Redesigning a nanobody against a DUF6980 protein

We start with a nanobody that sits against its target, a DUF6980 domain-containing protein from Alphaproteobacteria, using all three CDR loops and part of its framework.

The target: MNEKREFCLSERCHLTRSNSGAGHDTRFDEYFIPMDAHGVVRQQLFFCLWCGAKLPVSHRDEWFDKLEAMGIDPMHQDVPEEFKTDVWRTKKS

The starting binder: QVQLQESGGGLVQAGGSLRLSCAASGSISSFFIMGWYRQAPGKQREFVAISTLTKTRYAGSVKGRFTISRDNAKNTVYLQMNSLEPEDTAVYYCNVLGYDTVYWGQGTQVTVSA

In silico complex, binder last:
Amino acid sequence: MNEKREFCLSERCHLTRSNSGAGHDTRFDEYFIPMDAHGVVRQQLFFCLWCGAKLPVSHRDEWFDKLEAMGIDPMHQDVPEEFKTDVWRTKKS
Amino acid sequence: QVQLQESGGGLVQAGGSLRLSCAASGSISSFFIMGWYRQAPGKQREFVAISTLTKTRYAGSVKGRFTISRDNAKNTVYLQMNSLEPEDTAVYYCNVLGYDTVYWGQGTQVTVSA
Repeated sequence: MNEKREFCLSERCHLTRSNSGAGHDTRFDEYFIPMDAHGVVRQQLFFCLWCGAKLPVSHRDEWFDKLEAMGIDPMHQDVPEEFKTDVWRTKKS
Repeated sequence: QVQLQESGGGLVQAGGSLRLSCAASGSISSFFIMGWYRQAPGKQREFVAISTLTKTRYAGSVKGRFTISRDNAKNTVYLQMNSLEPEDTAVYYCNVLGYDTVYWGQGTQVTVSA
């Protein structure tokens, strides 16, 4: 769900457009520039390249904390499927 | 591929200190979850410390003696190891959470002599 965005509202901002060159990691709501062909190496964006708006705070801490509360060490173990997308943090049906 | 470069290992006498460094190569400066694990001979690899975006955590056996810190501008994580004991002897590995998998360094040997 990418409606109701409260940032990058300028008409010339391309951050969320499919051809912007920026990627979006939906697990953490992070925006990045891919630095290799497979998107394995990336540079996280903290501000929009077009309008300068501050981008949302990453959900990495919450992601890690929730998995840890479930007894899962994501640095050693595979994670449940909902934690591979935004499902773990959006919960809406 | 992601390359992690550990440094700072070596031989030190008990009670001494070492500082380990782990830098991610290239353009991956935005990795925010980085950690340290260690493996002593004949033992399973074990958690030592982790730095997420805003938090740090430690294994009970090193809490109060080891300190993880970050230089966000360099995407580098450090492990300051104080009051070292022979039981801390191990190969120390750093790792990072990438978006598709966890990447591991090659390890650096820390040897604590009595």

Numbering runs sequentially along each chain, with no antibody scheme. The binder's I33, I50, N95, L97 and V102 gather around the target's M75. CDR2 follows a target helix bearing D61, F64, D65 and E68, while the binder's Y99 reaches the target's R27 and R42.

Every structure here, and every call on whether binding rises, falls or holds, is computed rather than measured. Edits are always to the binder, the residues they touch are the target's, and the baseline is the best design so far.

Trial 1 changes F to Q at position 32, which grazes R60, and N to L at 95, which rests against M75. According to the model, binding drops sharply. No reliable pose emerges, so we cannot tell which edit does the harm.

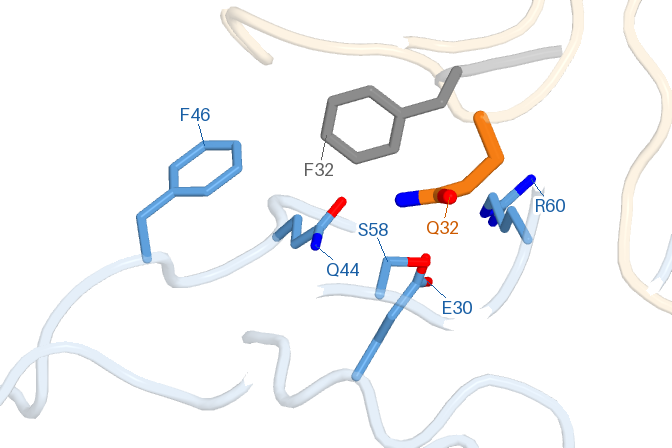
F to Q at 32, overlaid on the earlier pose near target Q44, F46 and R60, with the old side chain gray, the new one orange and target residues blue. In every panel, a dashed line is a polar contact in that particular model; the text follows the consensus of the predictions, so the two can differ.

Trial 2 takes S to I at 30, R to Y at 57 and V to A at 102. The originals hydrogen-bond to R42's backbone, form a salt bridge with E68 and touch M75, respectively. The predicted verdict is a large loss. The placement is uncertain, but each edit plausibly removes something useful: a hydroxyl, a charge, some hydrophobic bulk.

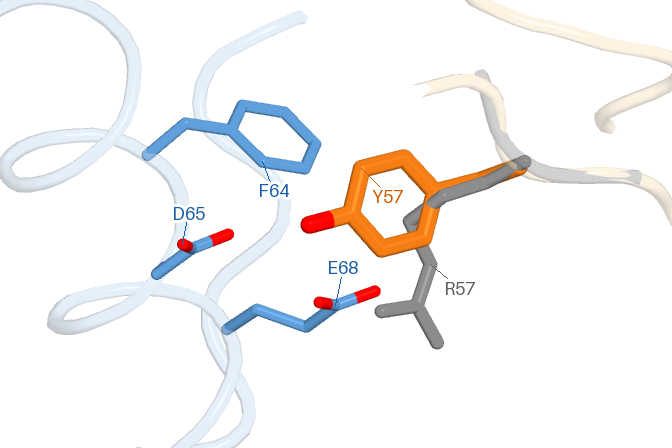
R to Y at 57, overlaid on the earlier pose, with target F64, D65 and E68.

Trial 3 changes S to Y at 29, which brushes R42 and Q43, and I to N at 33, which lies against R60, F64 and M75. Here's the deal: predicted binding is about the same, and the baseline stays. Y29 meets V41, while N33 keeps its neighbors and hydrogen-bonds to R60, perhaps offsetting the cost of a polar group there.

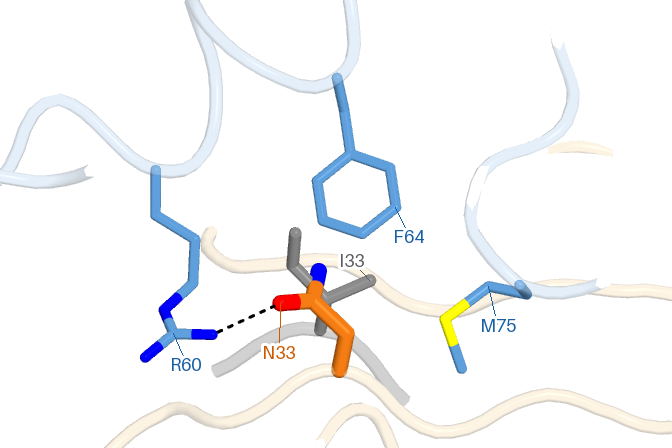
I to N at 33, with target R60, F64 and M75.

Trial 4 pairs I to S at 28, just within reach of V41, with V to A at 102, beside M75. It is worth a look because it impairs predicted binding. The pose is doubtful. Alanine may cover M75 too thinly, though it is never tested alone.

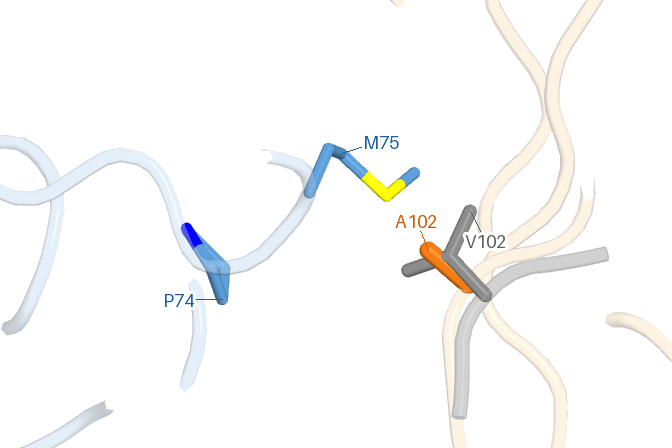
V to A at 102, with target P74 and M75.

Trial 5 makes R to S at 57, L to Y at 97 and Y to K at 99. R57 pairs with E68; L97 touches W63 and M75; Y99 touches G39 and R42. This form is predicted to grip far less tightly. It has no dependable pose, though losing a salt bridge and putting lysine near arginines could both hurt.

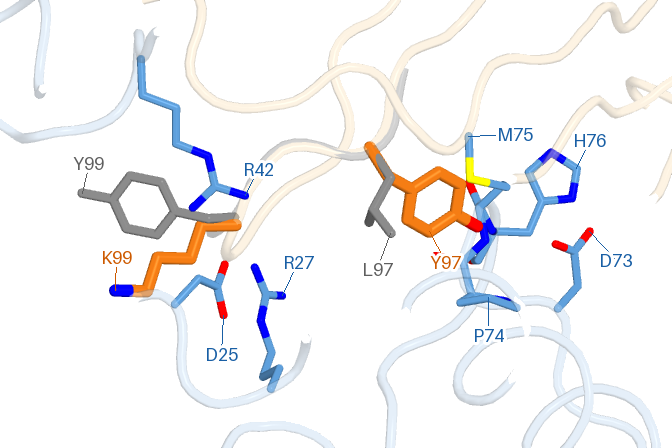
L to Y at 97 and Y to K at 99, overlaid on the earlier pose, with target R27, R42 and M75.

Trial 6 changes L to P at 97, whose backbone bonds to R60, and D to P at 100, which skims V40. The model says binding decreases greatly. It cannot settle on a pose; two prolines may bend CDR3 out of shape.

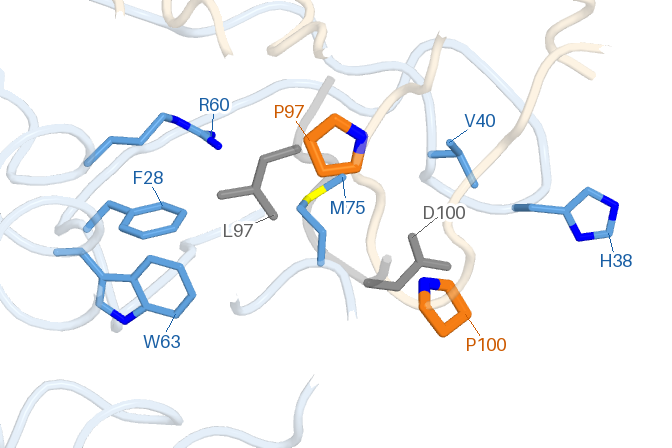
L to P at 97 and D to P at 100, with target V40, R60, W63 and M75.

Trial 7 takes K to R at 55, the partner of D65, and Y to W at 99, next to G39 and R42. The computed verdict is a gain, and both edits enter the baseline. R55 keeps the salt bridge, and W99 lies against R42 and Q44. Its broader ring probably suits those long side chains, though either edit may contribute.

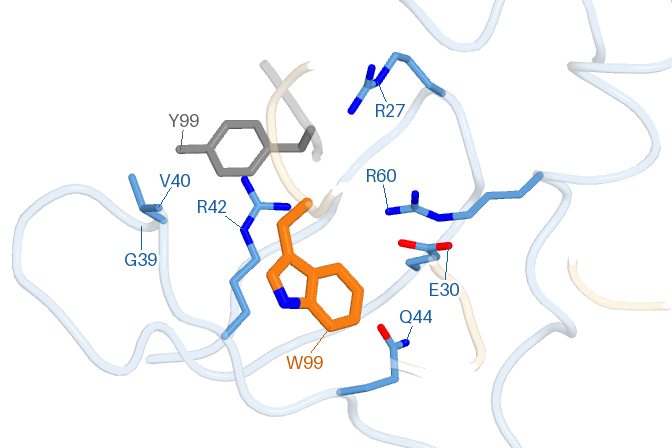
Y to W at 99, with target R27, R42 and Q44.

Trial 8 changes L to V at 97, beside W63 and M75, and W to V at 99, beside R42 and Q44. This one is expected to bind much worse. No trustworthy complex appears, and the short valines may simply fail to reach.

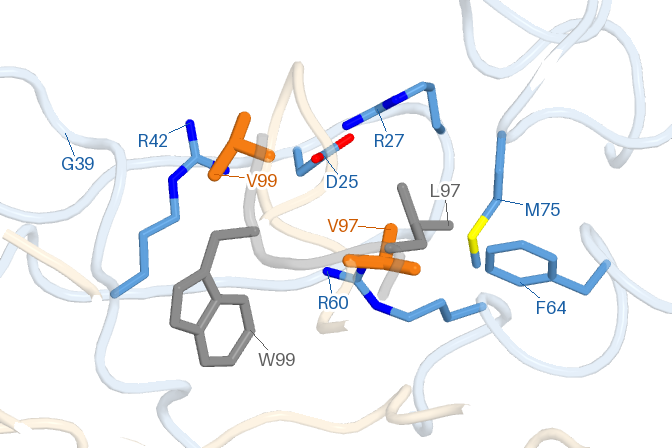
L to V at 97 and W to V at 99, with target R42, R60 and M75.

Trial 9 makes F to I at 31, which touches E30, Q44, F46, S58 and R60, and V to L at 102, on M75. The pair improves predicted binding and is carried forward. I31 keeps only S58 and R60, and L102 stays on M75. The binder's W99 switches its backbone bond from R27 to R60, and its D100 gains a salt bridge with R42, so the benefit may come from CDR3 resettling.

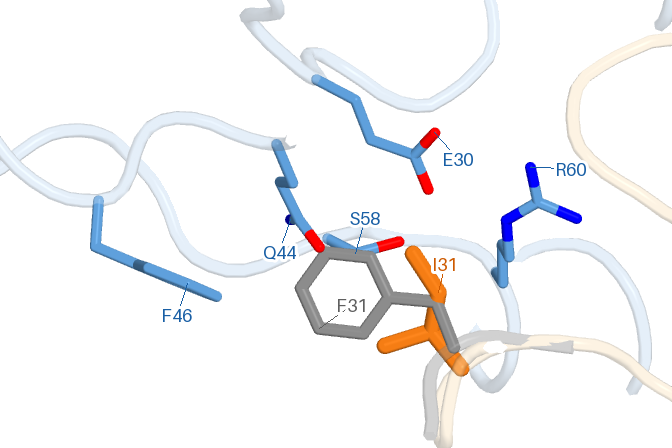
F to I at 31, with target E30, Q44, F46, S58 and R60.

Trial 10 takes T to A at 52, T to D at 54 and L to T at 97. Both threonines hydrogen-bond to D61, and L97 contacts W63 and M75. The modelled grip is far weaker. The pose is unresolved, but an aspartate facing D61 could be repelled, and threonine offers M75 less hydrophobic surface.

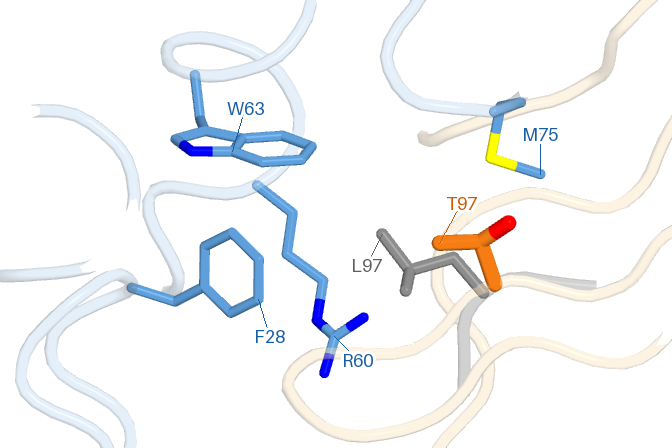
L to T at 97, overlaid on the earlier pose, with target R60, W63 and M75.

Trial 11 makes one edit, W to Y at 99, where the ring meets R42 and Q44. According to the model, binding decreases. Y99 adds hydrogen bonds but loses Q44, and the binder's L97 loses its bond to R60. This isolates a preference for tryptophan, probably for its wider surface.

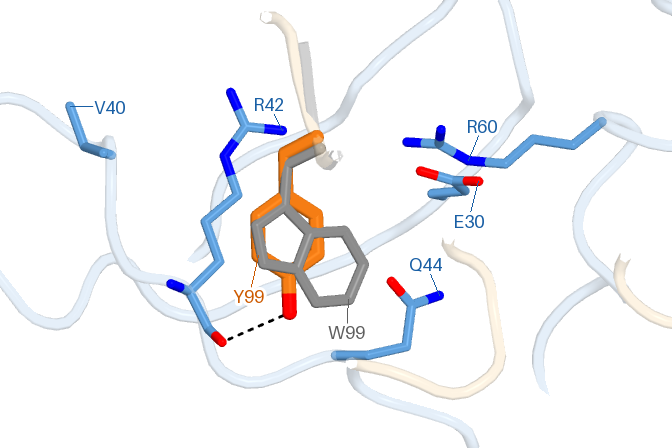
W to Y at 99, with target R42, Q44 and R60.

Trial 12 changes T to N at 52, which touches D61 and F64, and W to Q at 99, against R42 and Q44. The predicted verdict is a heavy loss. There is no firm pose to inspect, although losing the aromatic ring is a reasonable suspect.

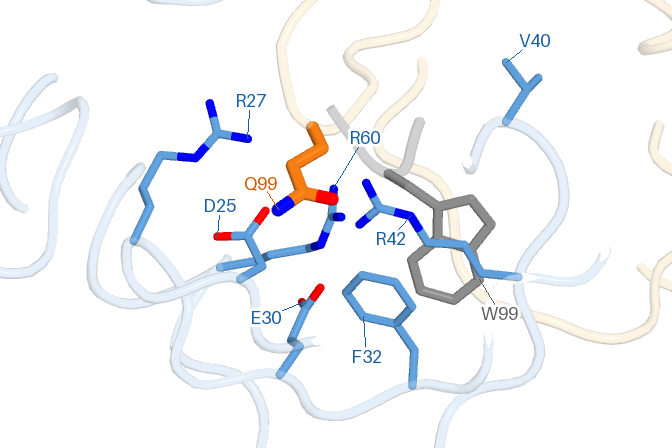
W to Q at 99, overlaid on the earlier pose, with target R27, R42 and R60.

Trial 13 is L to N at 53, whose backbone bonds to D61. Here's the deal: it is predicted to bind better, and it becomes the baseline. That bond persists, while the binder's W99 gains V41 and its D100 loses the R42 salt bridge. The contacts don't clearly explain the gain; perhaps this position prefers a polar side chain.

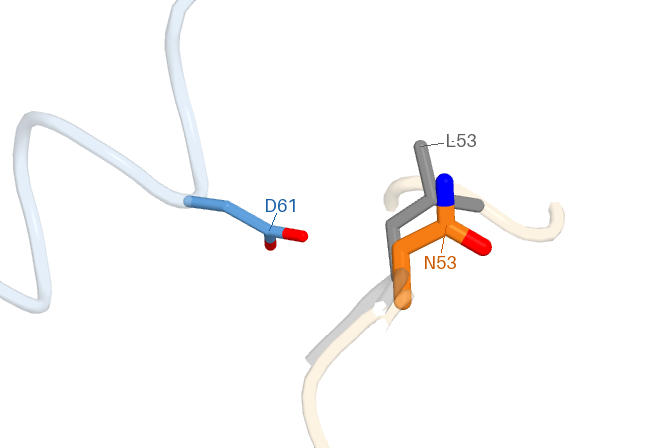
L to N at 53, with target D61.

Trial 14 takes I to V at 50, touching F64 and M75; G to A at 98, backbone-bonded to R60; and L to V at 102, on M75. The combination improves predicted binding, and all three are kept. V50 retains only F64, and the other two hold their contacts. The binder's W99 and D100 gain backbone bonds to R60 and R27, respectively. Alanine may steady the loop, but credit cannot be divided.

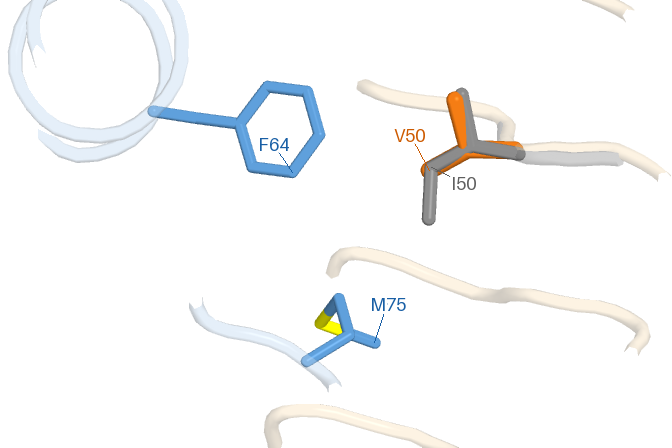
I to V at 50, with target F64 and M75.

Trial 15 changes N to L at 95, which now hydrogen-bonds to M75's backbone, and Y to D at 103, at the fringe of V40. This form is expected to grip much less tightly. Its position is unclear. Leucine cannot make that side-chain bond, which may matter, since both variants carrying it fare badly.

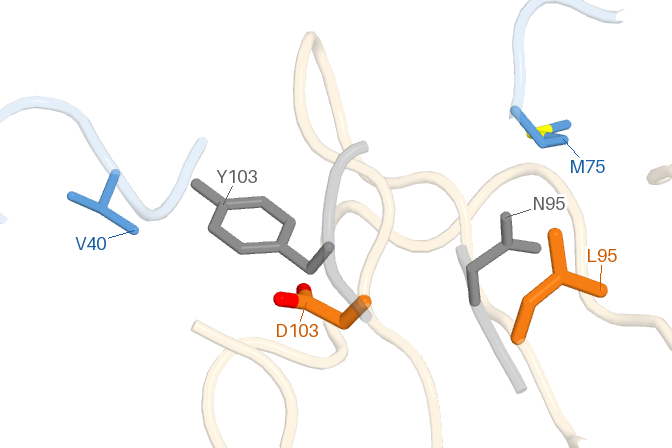
N to L at 95 and Y to D at 103, with target V40 and M75.

Trial 16 makes T to A at 54, R to K at 55 and L to Q at 97. The originals engage D61, the D65 and E68 pair, and W63 with M75, respectively. The model has binding falling steeply. K55 keeps both salt bridges, but A54 loses its bonds to D61, and Q97 bonds to R60 while leaving W63. Those losses are the likelier causes.

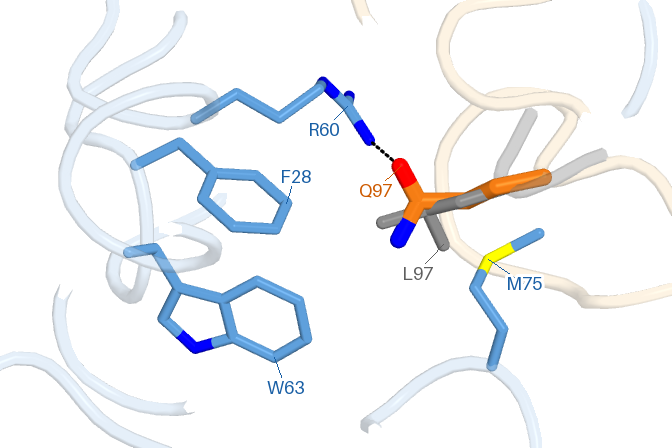
L to Q at 97, with target R60, W63 and M75.

Trial 17 is W to K at 99, whose ring spans V41, R42 and Q44. The computed verdict is a large loss. K99 still touches R42 and bonds to R27 and H38, but gives up V41 and Q44. A thin, positive side chain seems a poor substitute among arginines.

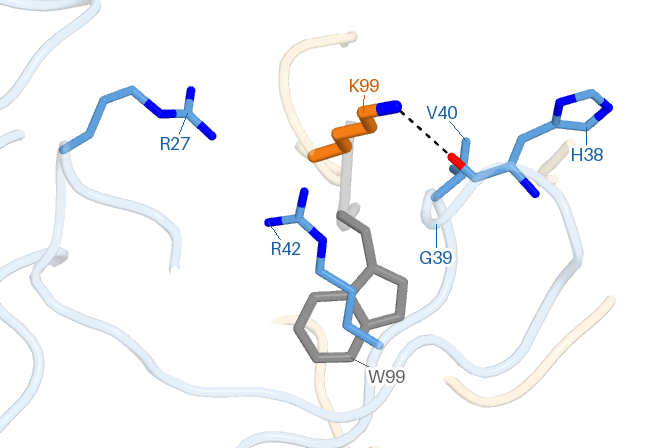
W to K at 99, with the old binder overlaid on the new pose and target R27, H38 and R42.

The best design overall comes from trial 14, with a confidently modelled interface and predicted binding far better than the start. It differs by I31, V50, N53, R55, A98 and W99.

Its sequence: QVQLQESGGGLVQAGGSLRLSCAASGSISSIFIMGWYRQAPGKQREFVAVSTNTRTRYAGSVKGRFTISRDNAKNTVYLQMNSLEPEDTAVYYCNVLAWDTVYWGQGTQVTVSA

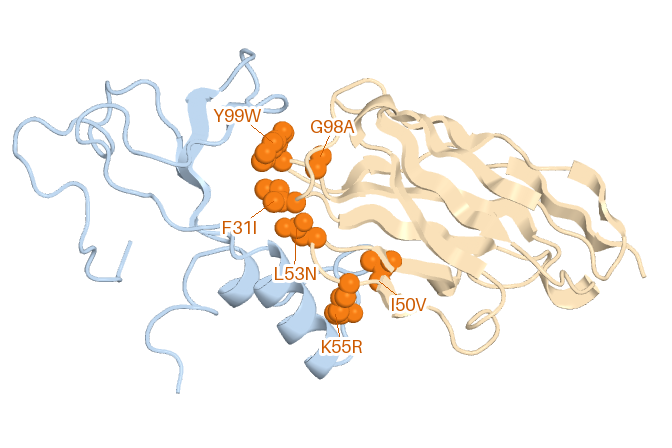
The final complex, with the target pale blue, the binder pale orange and side chains that differ from the start as orange spheres.

So what does this target want? The predictions favor tryptophan at binder position 99, across the target's V41, R42 and Q44; tyrosine is worse, and lysine far worse. Around the target's W63, F64 and M75, they favor medium-sized hydrophobic side chains: the binder's I33, V50, L97 and V102, though asparagine at 33 seems tolerable. The binder's N95 and Y37 add hydrogen bonds to the target's M75 and D73.

Along the target's acidic helix, the predictions favor asparagine at binder position 53, a hydroxyl at 54 for D61, and positive charges at 55 and 57 for D65 and E68. They argue against prolines in CDR3, an acid facing D61, and replacing the binder's N95 or L97, with the caution that those edits always came with others.